The target was the MmyB-like transcription regulator ligand binding domain-containing protein of Streptomyces, possibly a single domain of it: MDTTAALVHGRSMATLAANAMAVALSPFFAPGVHTLRAAFLEPEMREFYRDWDGMTAKAVAYLRSVAGAAVDDPRMVELVGELSLRSDRFRTLWARQDVRRKTSGTSRLLHPQVGTMDLRYEKLALPGAPGQMLITYHAEPGSTSYERLRLLAHLAARPGSGQEDGARQGAS

The starting design was a 77-residue minibinder: SEEERRRQREAQREALEEWIEENREEALADGSEHAEQIRELFEQLQALGGNYSPQTVKGIMRAALDVLAILREQEKQ

In silico complex, binder last:
């Protein structure tokens, strides 16, 4: 099984498509879920990101960079409005008006089944679909994070081993 | 030696570039209506070759193509 997680974000940064490895990383990476909304509003996501403060700051700055191109998108307006009403953290970050278009980095994660992972990510523009972004999460062979990705891929491929409520991962 | 390590890294990079090109040609050989999207995606993947091992770049490429296939299948419905 491939150890690289991949998903596509739409113009409003909702997940449009995801491979099995991405869903195994988090049920909030699944199609139809808005990962950024979940990062601010779901308690599980606060535990999932080991550097939640840094991740949310970078994510809001990135959201602002893409929001300029989608200023008339009602889904983007609704997202910003909802997060502004429901999250003091989001409101504070959004008011700073930071803009960041970083397309690569490291996600520091705590997975409930396999433990801590430092995964590199790359954001790849999808030609012909403005605003759509393909995102991959991966680790170099020989690293501890790579071995944990291999373990996760193994667990996700087994019938029944990871079907204990798909939205809830077992405790690590 | 450092010169031997440099030669090995260069050879690995060249092999990766050949592998990427072969996969691009195969993806385009079906007369894909998404040919421009595939071409530009492969250019972005090729640019990653200096940042990652060949195994990692190949994994990224396979995962990217797989998820794009999922997206295209959803758009048919």
């Amino acid at each position: 099984m491939d150890t690289t997680a991949a998903l596509v974000h739409g113009r409003s940064m909702a997940t449009l498509a995801a491979n099995a490895m991405a869903v195994a990383l988090s049920p909030f990476f699944a199609p139809g879920v808005h990962t950024l909304r979940a990062a601010f509003l779901e308690p599980e996501m606060r535990e999932f990101y080991r550097d939640w403060d840094g991740m949310t700051a970078k994510a809001v700055a990135y959201l602002r960079s893409v929001a300029g191109a989608a200023v008339d998108d009602p889904r983007m307006v609704e997202l910003v409005g909802e997060l502004s009403l429901r999250s003091d953290r989001f409101r504070t970050l959004w008011a700073r008006q930071d803009v960041r278009r970083k397309t690569s980095g490291t996600s520091r994660l705590l997975h409930p089944q396999v433990g801590t992972m430092d995964l590199r990510y790359e954001k790849l523009a999808l030609p012909g679909a403005p605003g759509q972004m393909l995102i991959t999460y991966h680790a170099e062979p020989g690293s501890t994070s790579y071995e944990r990705l291999r373990l996760l891929a193994h667990l996700a491929a087994r019938p029944g081993s990871g079907q204990e409520d798909g939205a809830r991962q077992g405790a690590s | 030696s450092e010169e031997e390590r440099r030669r090995q890294r260069e050879a690995q990079r060249e092999a990766l570039e050949e592998w990427i090109e072969e996969n691009r040609e195969e993806a385009l050989a079906d007369g894909s209506e998404h040919a421009e999207q595939i071409r530009e995606l492969f250019e972005q993947l090729q640019a990653l070759g200096g940042n990652y091992s060949p195994q990692t770049v190949k994994g990224i490429m396979r995962a990217a193509l797989d998820v794009l296939a999922i997206l295209r299948e959803q758009e048919k419905q």

The site consisted mainly of strands and adjoining loops. Binder helix 2 lay along target Leu124 to Pro127, the following loop met Glu122, His138 and Glu140, and helix 3 reached a nonpolar patch around Ala6, Val8 and Ala17. Nothing was measured experimentally; all structures and binding effects were computational predictions. Each step edited the best design so far, termed the baseline.

## Step 1: positions 41 and 64

The edits p.Leu41Ile and p.Ala64Arg changed binder residues that rested against target Leu124 and Leu134, respectively. Their predicted effect on binding was essentially null, and neither was kept. Ile41 touched Leu124 and Pro127, while Arg64 still met Leu134. Both offered hydrocarbon to these nonpolar partners, which probably explained the tolerance.

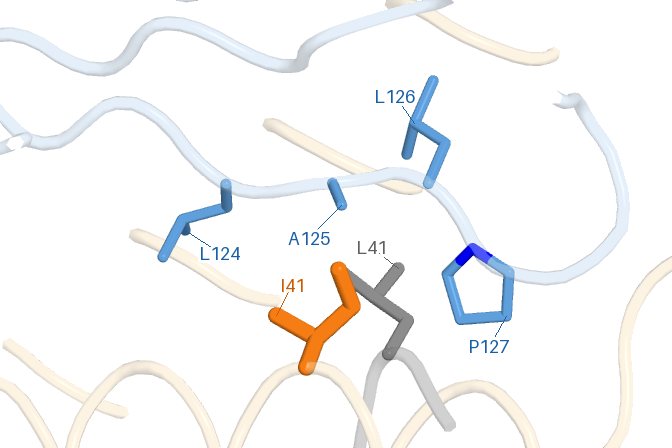
Binder edit p.Leu41Ile, with the old side chain in gray, the new in orange and target Leu124 to Pro127 in blue. Here and below, any dashes link polar atoms that lie close in one sampled model; a bond that most other predictions lack is treated as absent in the text.

## Step 2: position 44

Before p.Gln44Met, the helix 2 glutamine lay against target Leu124 and hydrogen-bonded to the Ala125 backbone. Predicted binding after the edit was about unchanged, so the baseline stood. Methionine contacted Leu124, Ala125 and Pro127, and this nonpolar coverage may have offset the lost bond.

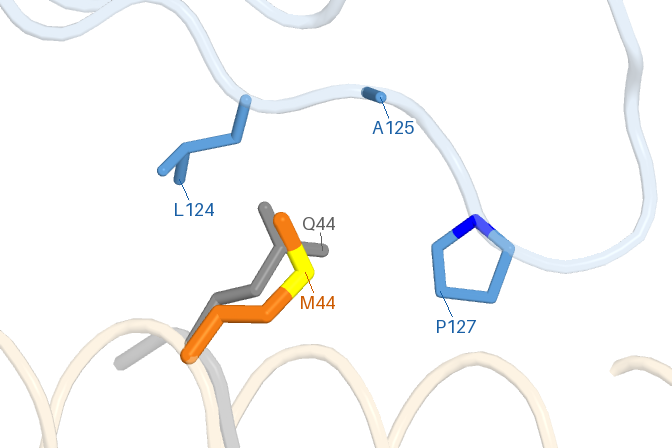
The p.Gln44Met edit beside target Leu124, Ala125 and Pro127.

## Step 3: positions 52 and 59

This step combined p.Tyr52Arg and p.Gly59Gln. The loop tyrosine lay against target Arg120, Glu122 and His138, hydrogen-bonding to the latter two, while the helix 3 glycine grazed Asp2 and Thr4. Carrying both edits, the binder was predicted to bind much like the baseline, which was retained. Arg52 formed a salt bridge with Glu122 and Gln59 a hydrogen bond with Tyr146, perhaps together compensating for the missing ring.

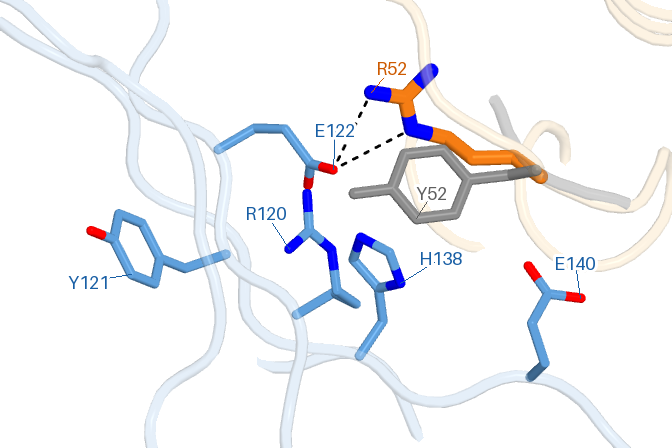
The p.Tyr52Arg edit near target Arg120, Glu122, His138 and Glu140.

## Step 4: positions 45 and 52

Here p.Leu45Asp replaced a helix 2 residue that only brushed target Leu124, and p.Tyr52Leu removed the ring bonded to Glu122 and His138. Predicted association with the target was strongly disfavored relative to the baseline, and the pair was discarded. Asp45 made no lasting contact, Leu52 scarcely reached the tyrosine's partners, and binder Gln37 lost its bond to Pro127. Either the lost polar anchor or a new charge near nonpolar Leu124 could have been responsible.

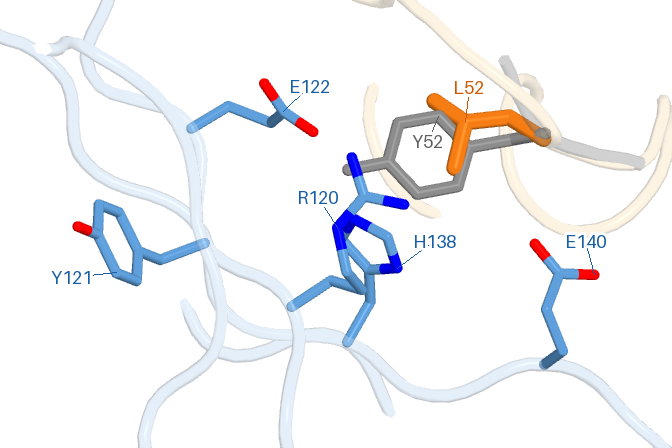
The p.Tyr52Leu edit near target Arg120, Glu122, His138 and Glu140.

## Step 5: position 70

The edit p.Ile70Leu concerned a helix 3 residue in glancing contact with target Ala17, Ala18 and Asn19. Its computed effect on binding was negligible, and it was not adopted. Leucine skimmed the same residues, suggesting that side-chain branching mattered little here.

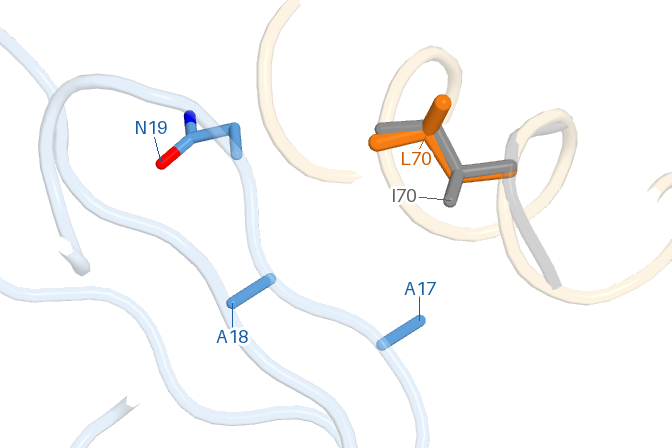
The p.Ile70Leu edit beside target Ala17, Ala18 and Asn19.

## Step 6: position 72

In p.Arg72Lys, the original helix 3 arginine had no stable target contact. Binding after the edit was predicted to improve, and this design became the baseline. Lysine preserved the charge and likewise stayed clear of the target, while binder Ile60 lost contact with Thr136. The contacts did not explain the gain.

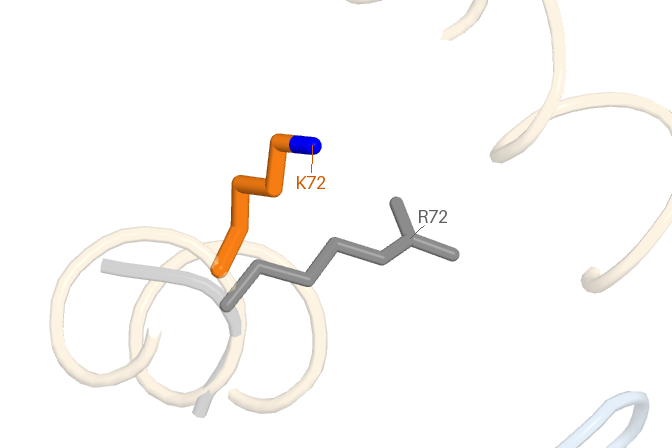
The p.Arg72Lys edit, with no target residue near enough to draw.

## Step 7: position 69

The edit p.Ala69Lys replaced a helix 3 alanine that also lacked a steady partner on the target. Carrying it, the binder was improved in predicted binding over the baseline, and the edit was kept. Lys69 gained no lasting contact, so any benefit was presumably indirect, perhaps through overall charge.

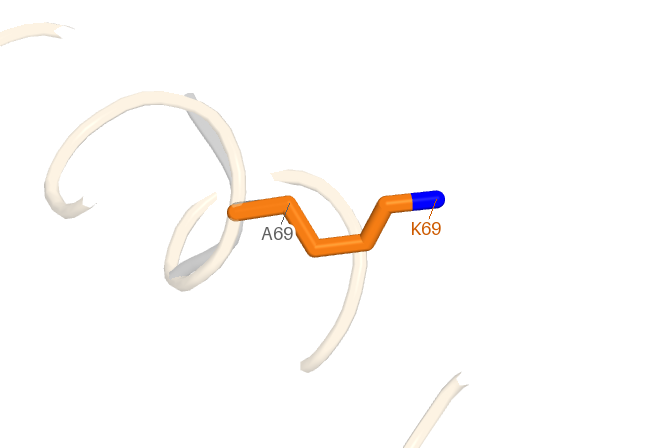
The p.Ala69Lys edit, with no target residue within drawing range.

## Step 8: position 55

Before p.Gln55Ile, this helix 3 glutamine touched target Pro141 and hydrogen-bonded to Tyr146. For the edited binder, modelled association was on par with the baseline, which stayed in place. Isoleucine kept only the Pro141 contact, implying that the hydrogen bond was dispensable.

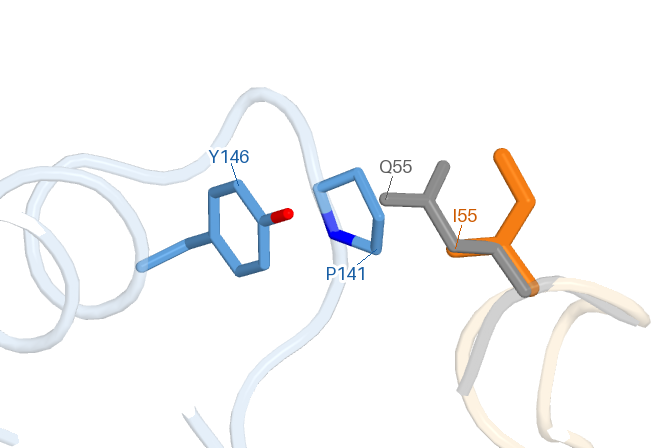
The p.Gln55Ile edit beside target Pro141 and Tyr146.

## Step 9: positions 40 and 41

The edits p.Glu40Asp and p.Leu41Asn altered neighbors in helix 2. Glu40 rested on target Pro127, and Leu41 by now contacted Leu124, Pro127 and Leu134. The predicted effect on binding was strongly unfavorable, and both were dropped. Asp40 only grazed Pro127, and Asn41 retained Leu124 alone. A polar amide probably suited this hydrophobic cluster poorly, although this step could not separate the edits.

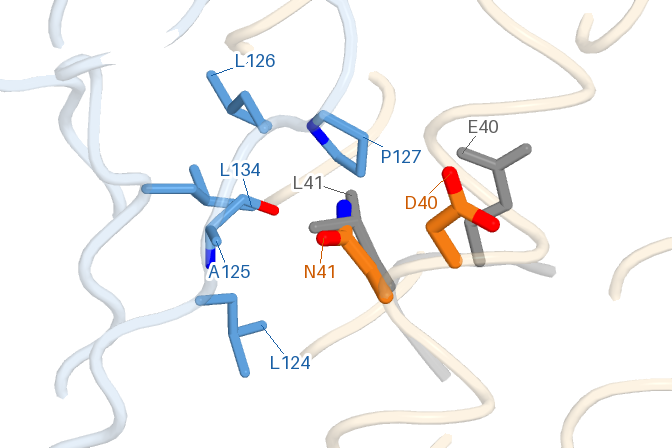
The p.Leu41Asn and p.Glu40Asp edits against target Leu124 to Pro127 and Leu134.

## Step 10: positions 37 and 44

This step paired p.Gln37Lys with p.Gln44Tyr in helix 2. Gln37 touched target Pro127, while Gln44 touched Leu124 and Ala125 and bonded to the Ala125 backbone. Computed binding afterwards was roughly unchanged, leaving the baseline intact. Lys37 lay against Leu126 and Pro127, and Tyr44 against Glu122 and Leu124, with hydrogen bonds to Thr103 and Glu122. These gains may have been balanced by losses, including the contact of binder Leu41 with Pro127.

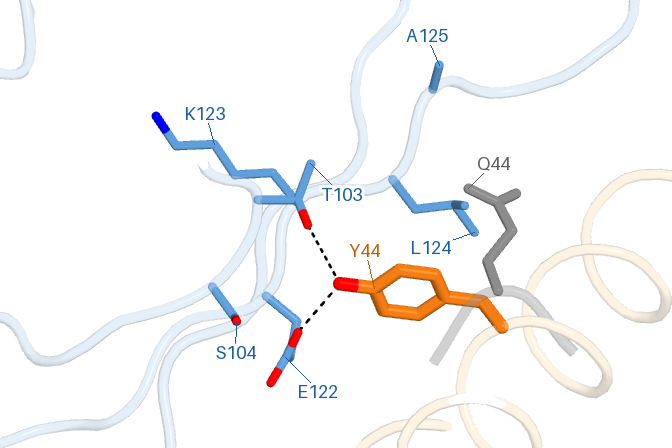
The p.Gln44Tyr edit near target Thr103, Glu122, Leu124 and Ala125.

## Step 11: positions 34 and 35

The edits p.His34Lys and p.Ala35Leu changed helix 2 residues without persistent target contacts. Carrying them, the binder was predicted to bind better than the baseline, and both were carried forward. Neither new side chain engaged the target. Binder Leu48 gained contact with Glu122, while Tyr52 lost its Arg120 contact and its bond to His138. These shifts offered no clear explanation, and neither edit could be credited alone.

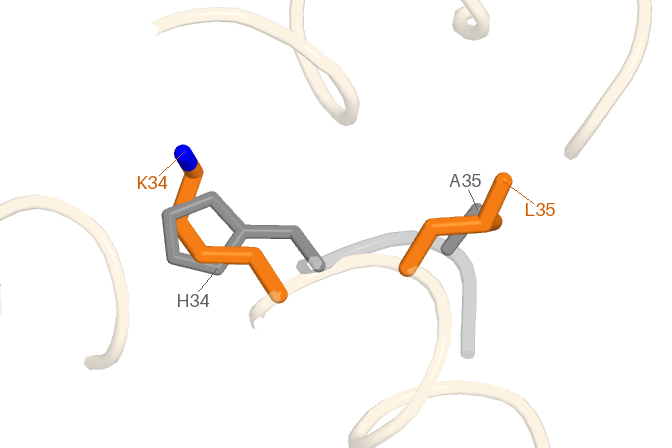
The p.His34Lys and p.Ala35Leu edits, with no target residue close enough to show.

## Step 12: position 60

The edit p.Ile60Val shortened a helix 3 side chain that rested on target His138. Expected association with the target was comparable to that of the baseline, and isoleucine was retained. Valine still reached His138, so the extra carbon apparently contributed little.

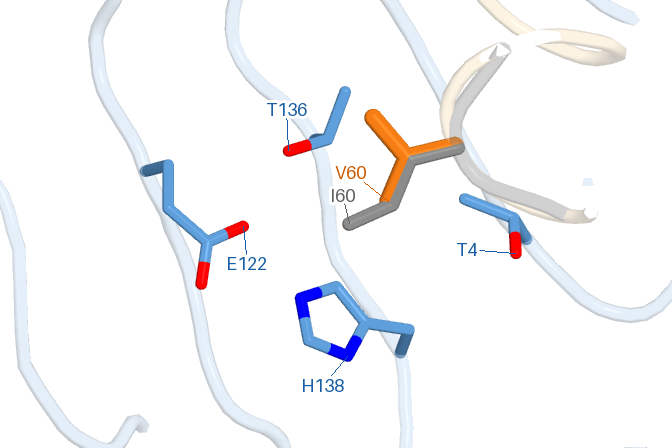
The p.Ile60Val edit near target Thr4, Glu122, Thr136 and His138.

## Step 13: positions 51 and 53

In the binder loop, p.Asn51Arg replaced a residue that brushed target Glu140, and p.Ser53Asp one that hydrogen-bonded to it through both backbone and side chain. The predicted effect on binding was close to null, and neither was adopted. Arg51 found no steady partner, Asp53 merely skimmed Pro141, and binder Thr56 also lost its bond to Glu140. Like charges may have kept Asp53 from Glu140, but the lost bonds appeared inessential.

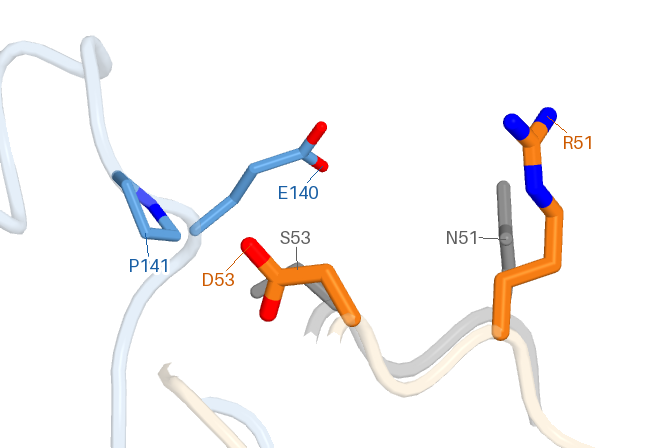
The p.Ser53Asp and p.Asn51Arg edits near target Glu140 and Pro141.

## Step 14: position 40

Here p.Glu40Asp was made alone, shortening the side chain that lay on target Pro127. Modelled binding after the edit was about the same, and the baseline was unchanged. Aspartate maintained the Pro127 contact. Although the baseline had since changed, this implicated p.Leu41Asn, alone or in combination, in the loss at step 9.

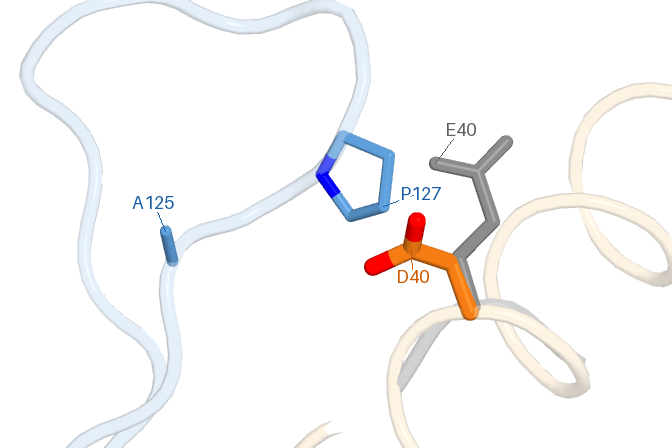
The p.Glu40Asp edit beside target Ala125 and Pro127.

## Step 15: position 66

The edit p.Asp66Asn neutralized a helix 3 residue in slight contact with target Asn19. Carrying it, the binder roughly matched the baseline in predicted binding, and it was not kept. Asn66 hydrogen-bonded to Asp2, a natural partner for an amide, but such a bond may have gained little over bonding to water.

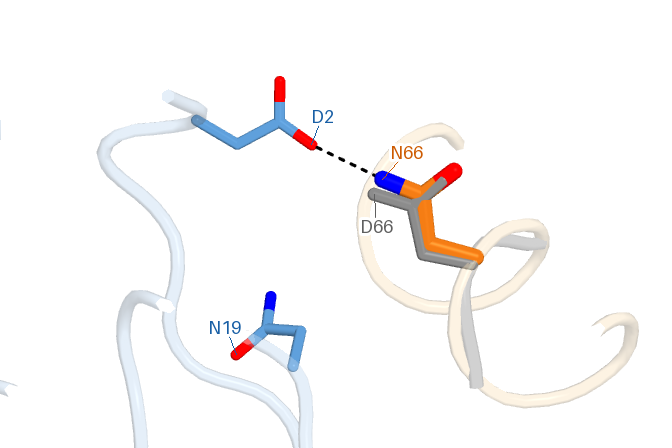
The p.Asp66Asn edit near target Asp2 and Asn19.

## Step 16: position 53

The edit p.Ser53Arg replaced the loop serine bonded to target Glu140. For this binder, computed association was level with the baseline, so serine remained. Arg53 formed a salt bridge with Glu140 and touched Pro141, but binder Thr56 lost its Glu140 bond, suggesting an even exchange.

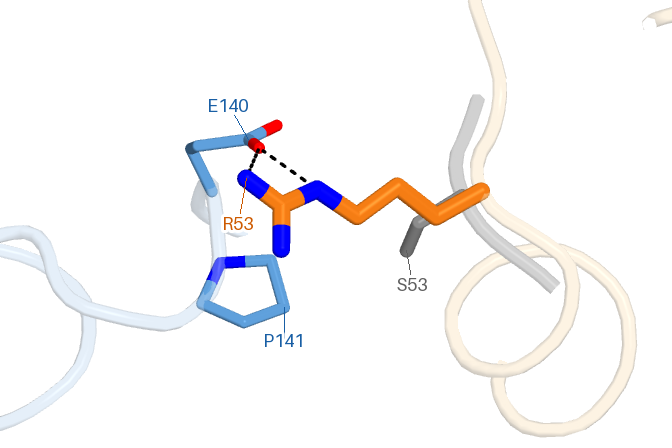
The p.Ser53Arg edit beside target Glu140 and Pro141.

## The final design and the target's preferences

The best design, from step 11, carried p.His34Lys, p.Ala35Leu, p.Ala69Lys and p.Arg72Lys: SEEERRRQREAQREALEEWIEENREEALADGSEKLEQIRELFEQLQALGGNYSPQTVKGIMRAALDVLKILKEQEKQ

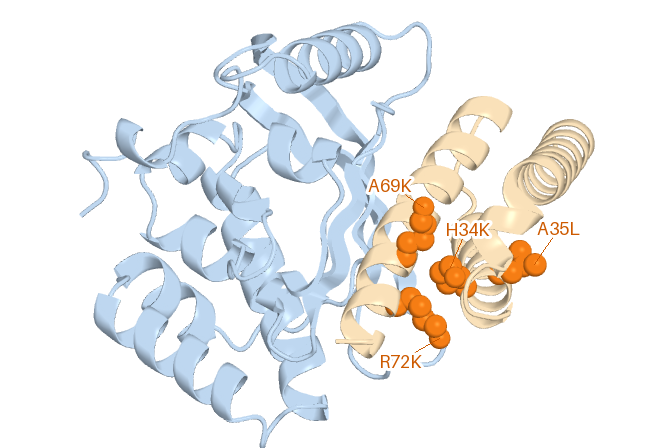
The final complex, with the target in pale blue, the binder in pale orange and side chains differing from the start as orange spheres.

Its interface was modelled with confidence, and its predicted binding far exceeded that of the starting design. Every retained edit lay outside the contact surface, so the cause remained uncertain.

The predictions favored a hydrophobic side chain at binder position 41, leucine or isoleucine, facing target Leu124 and Pro127. At position 52 they favored a long polar partner for Glu122, either tyrosine or, tested only alongside Gln59, arginine. Binder Val67, Leu68 and Leu71 supplied nonpolar contacts around target Val8, Ala17 and Leu126, but were never varied. Position 44 accepted glutamine, methionine or tyrosine, each able to cover Leu124, while extra polar bonds from positions 53 and 66 brought no predicted advantage. The predictions argued against asparagine at 41, at least beside Asp40, and against combining aspartate at 45 with leucine at 52.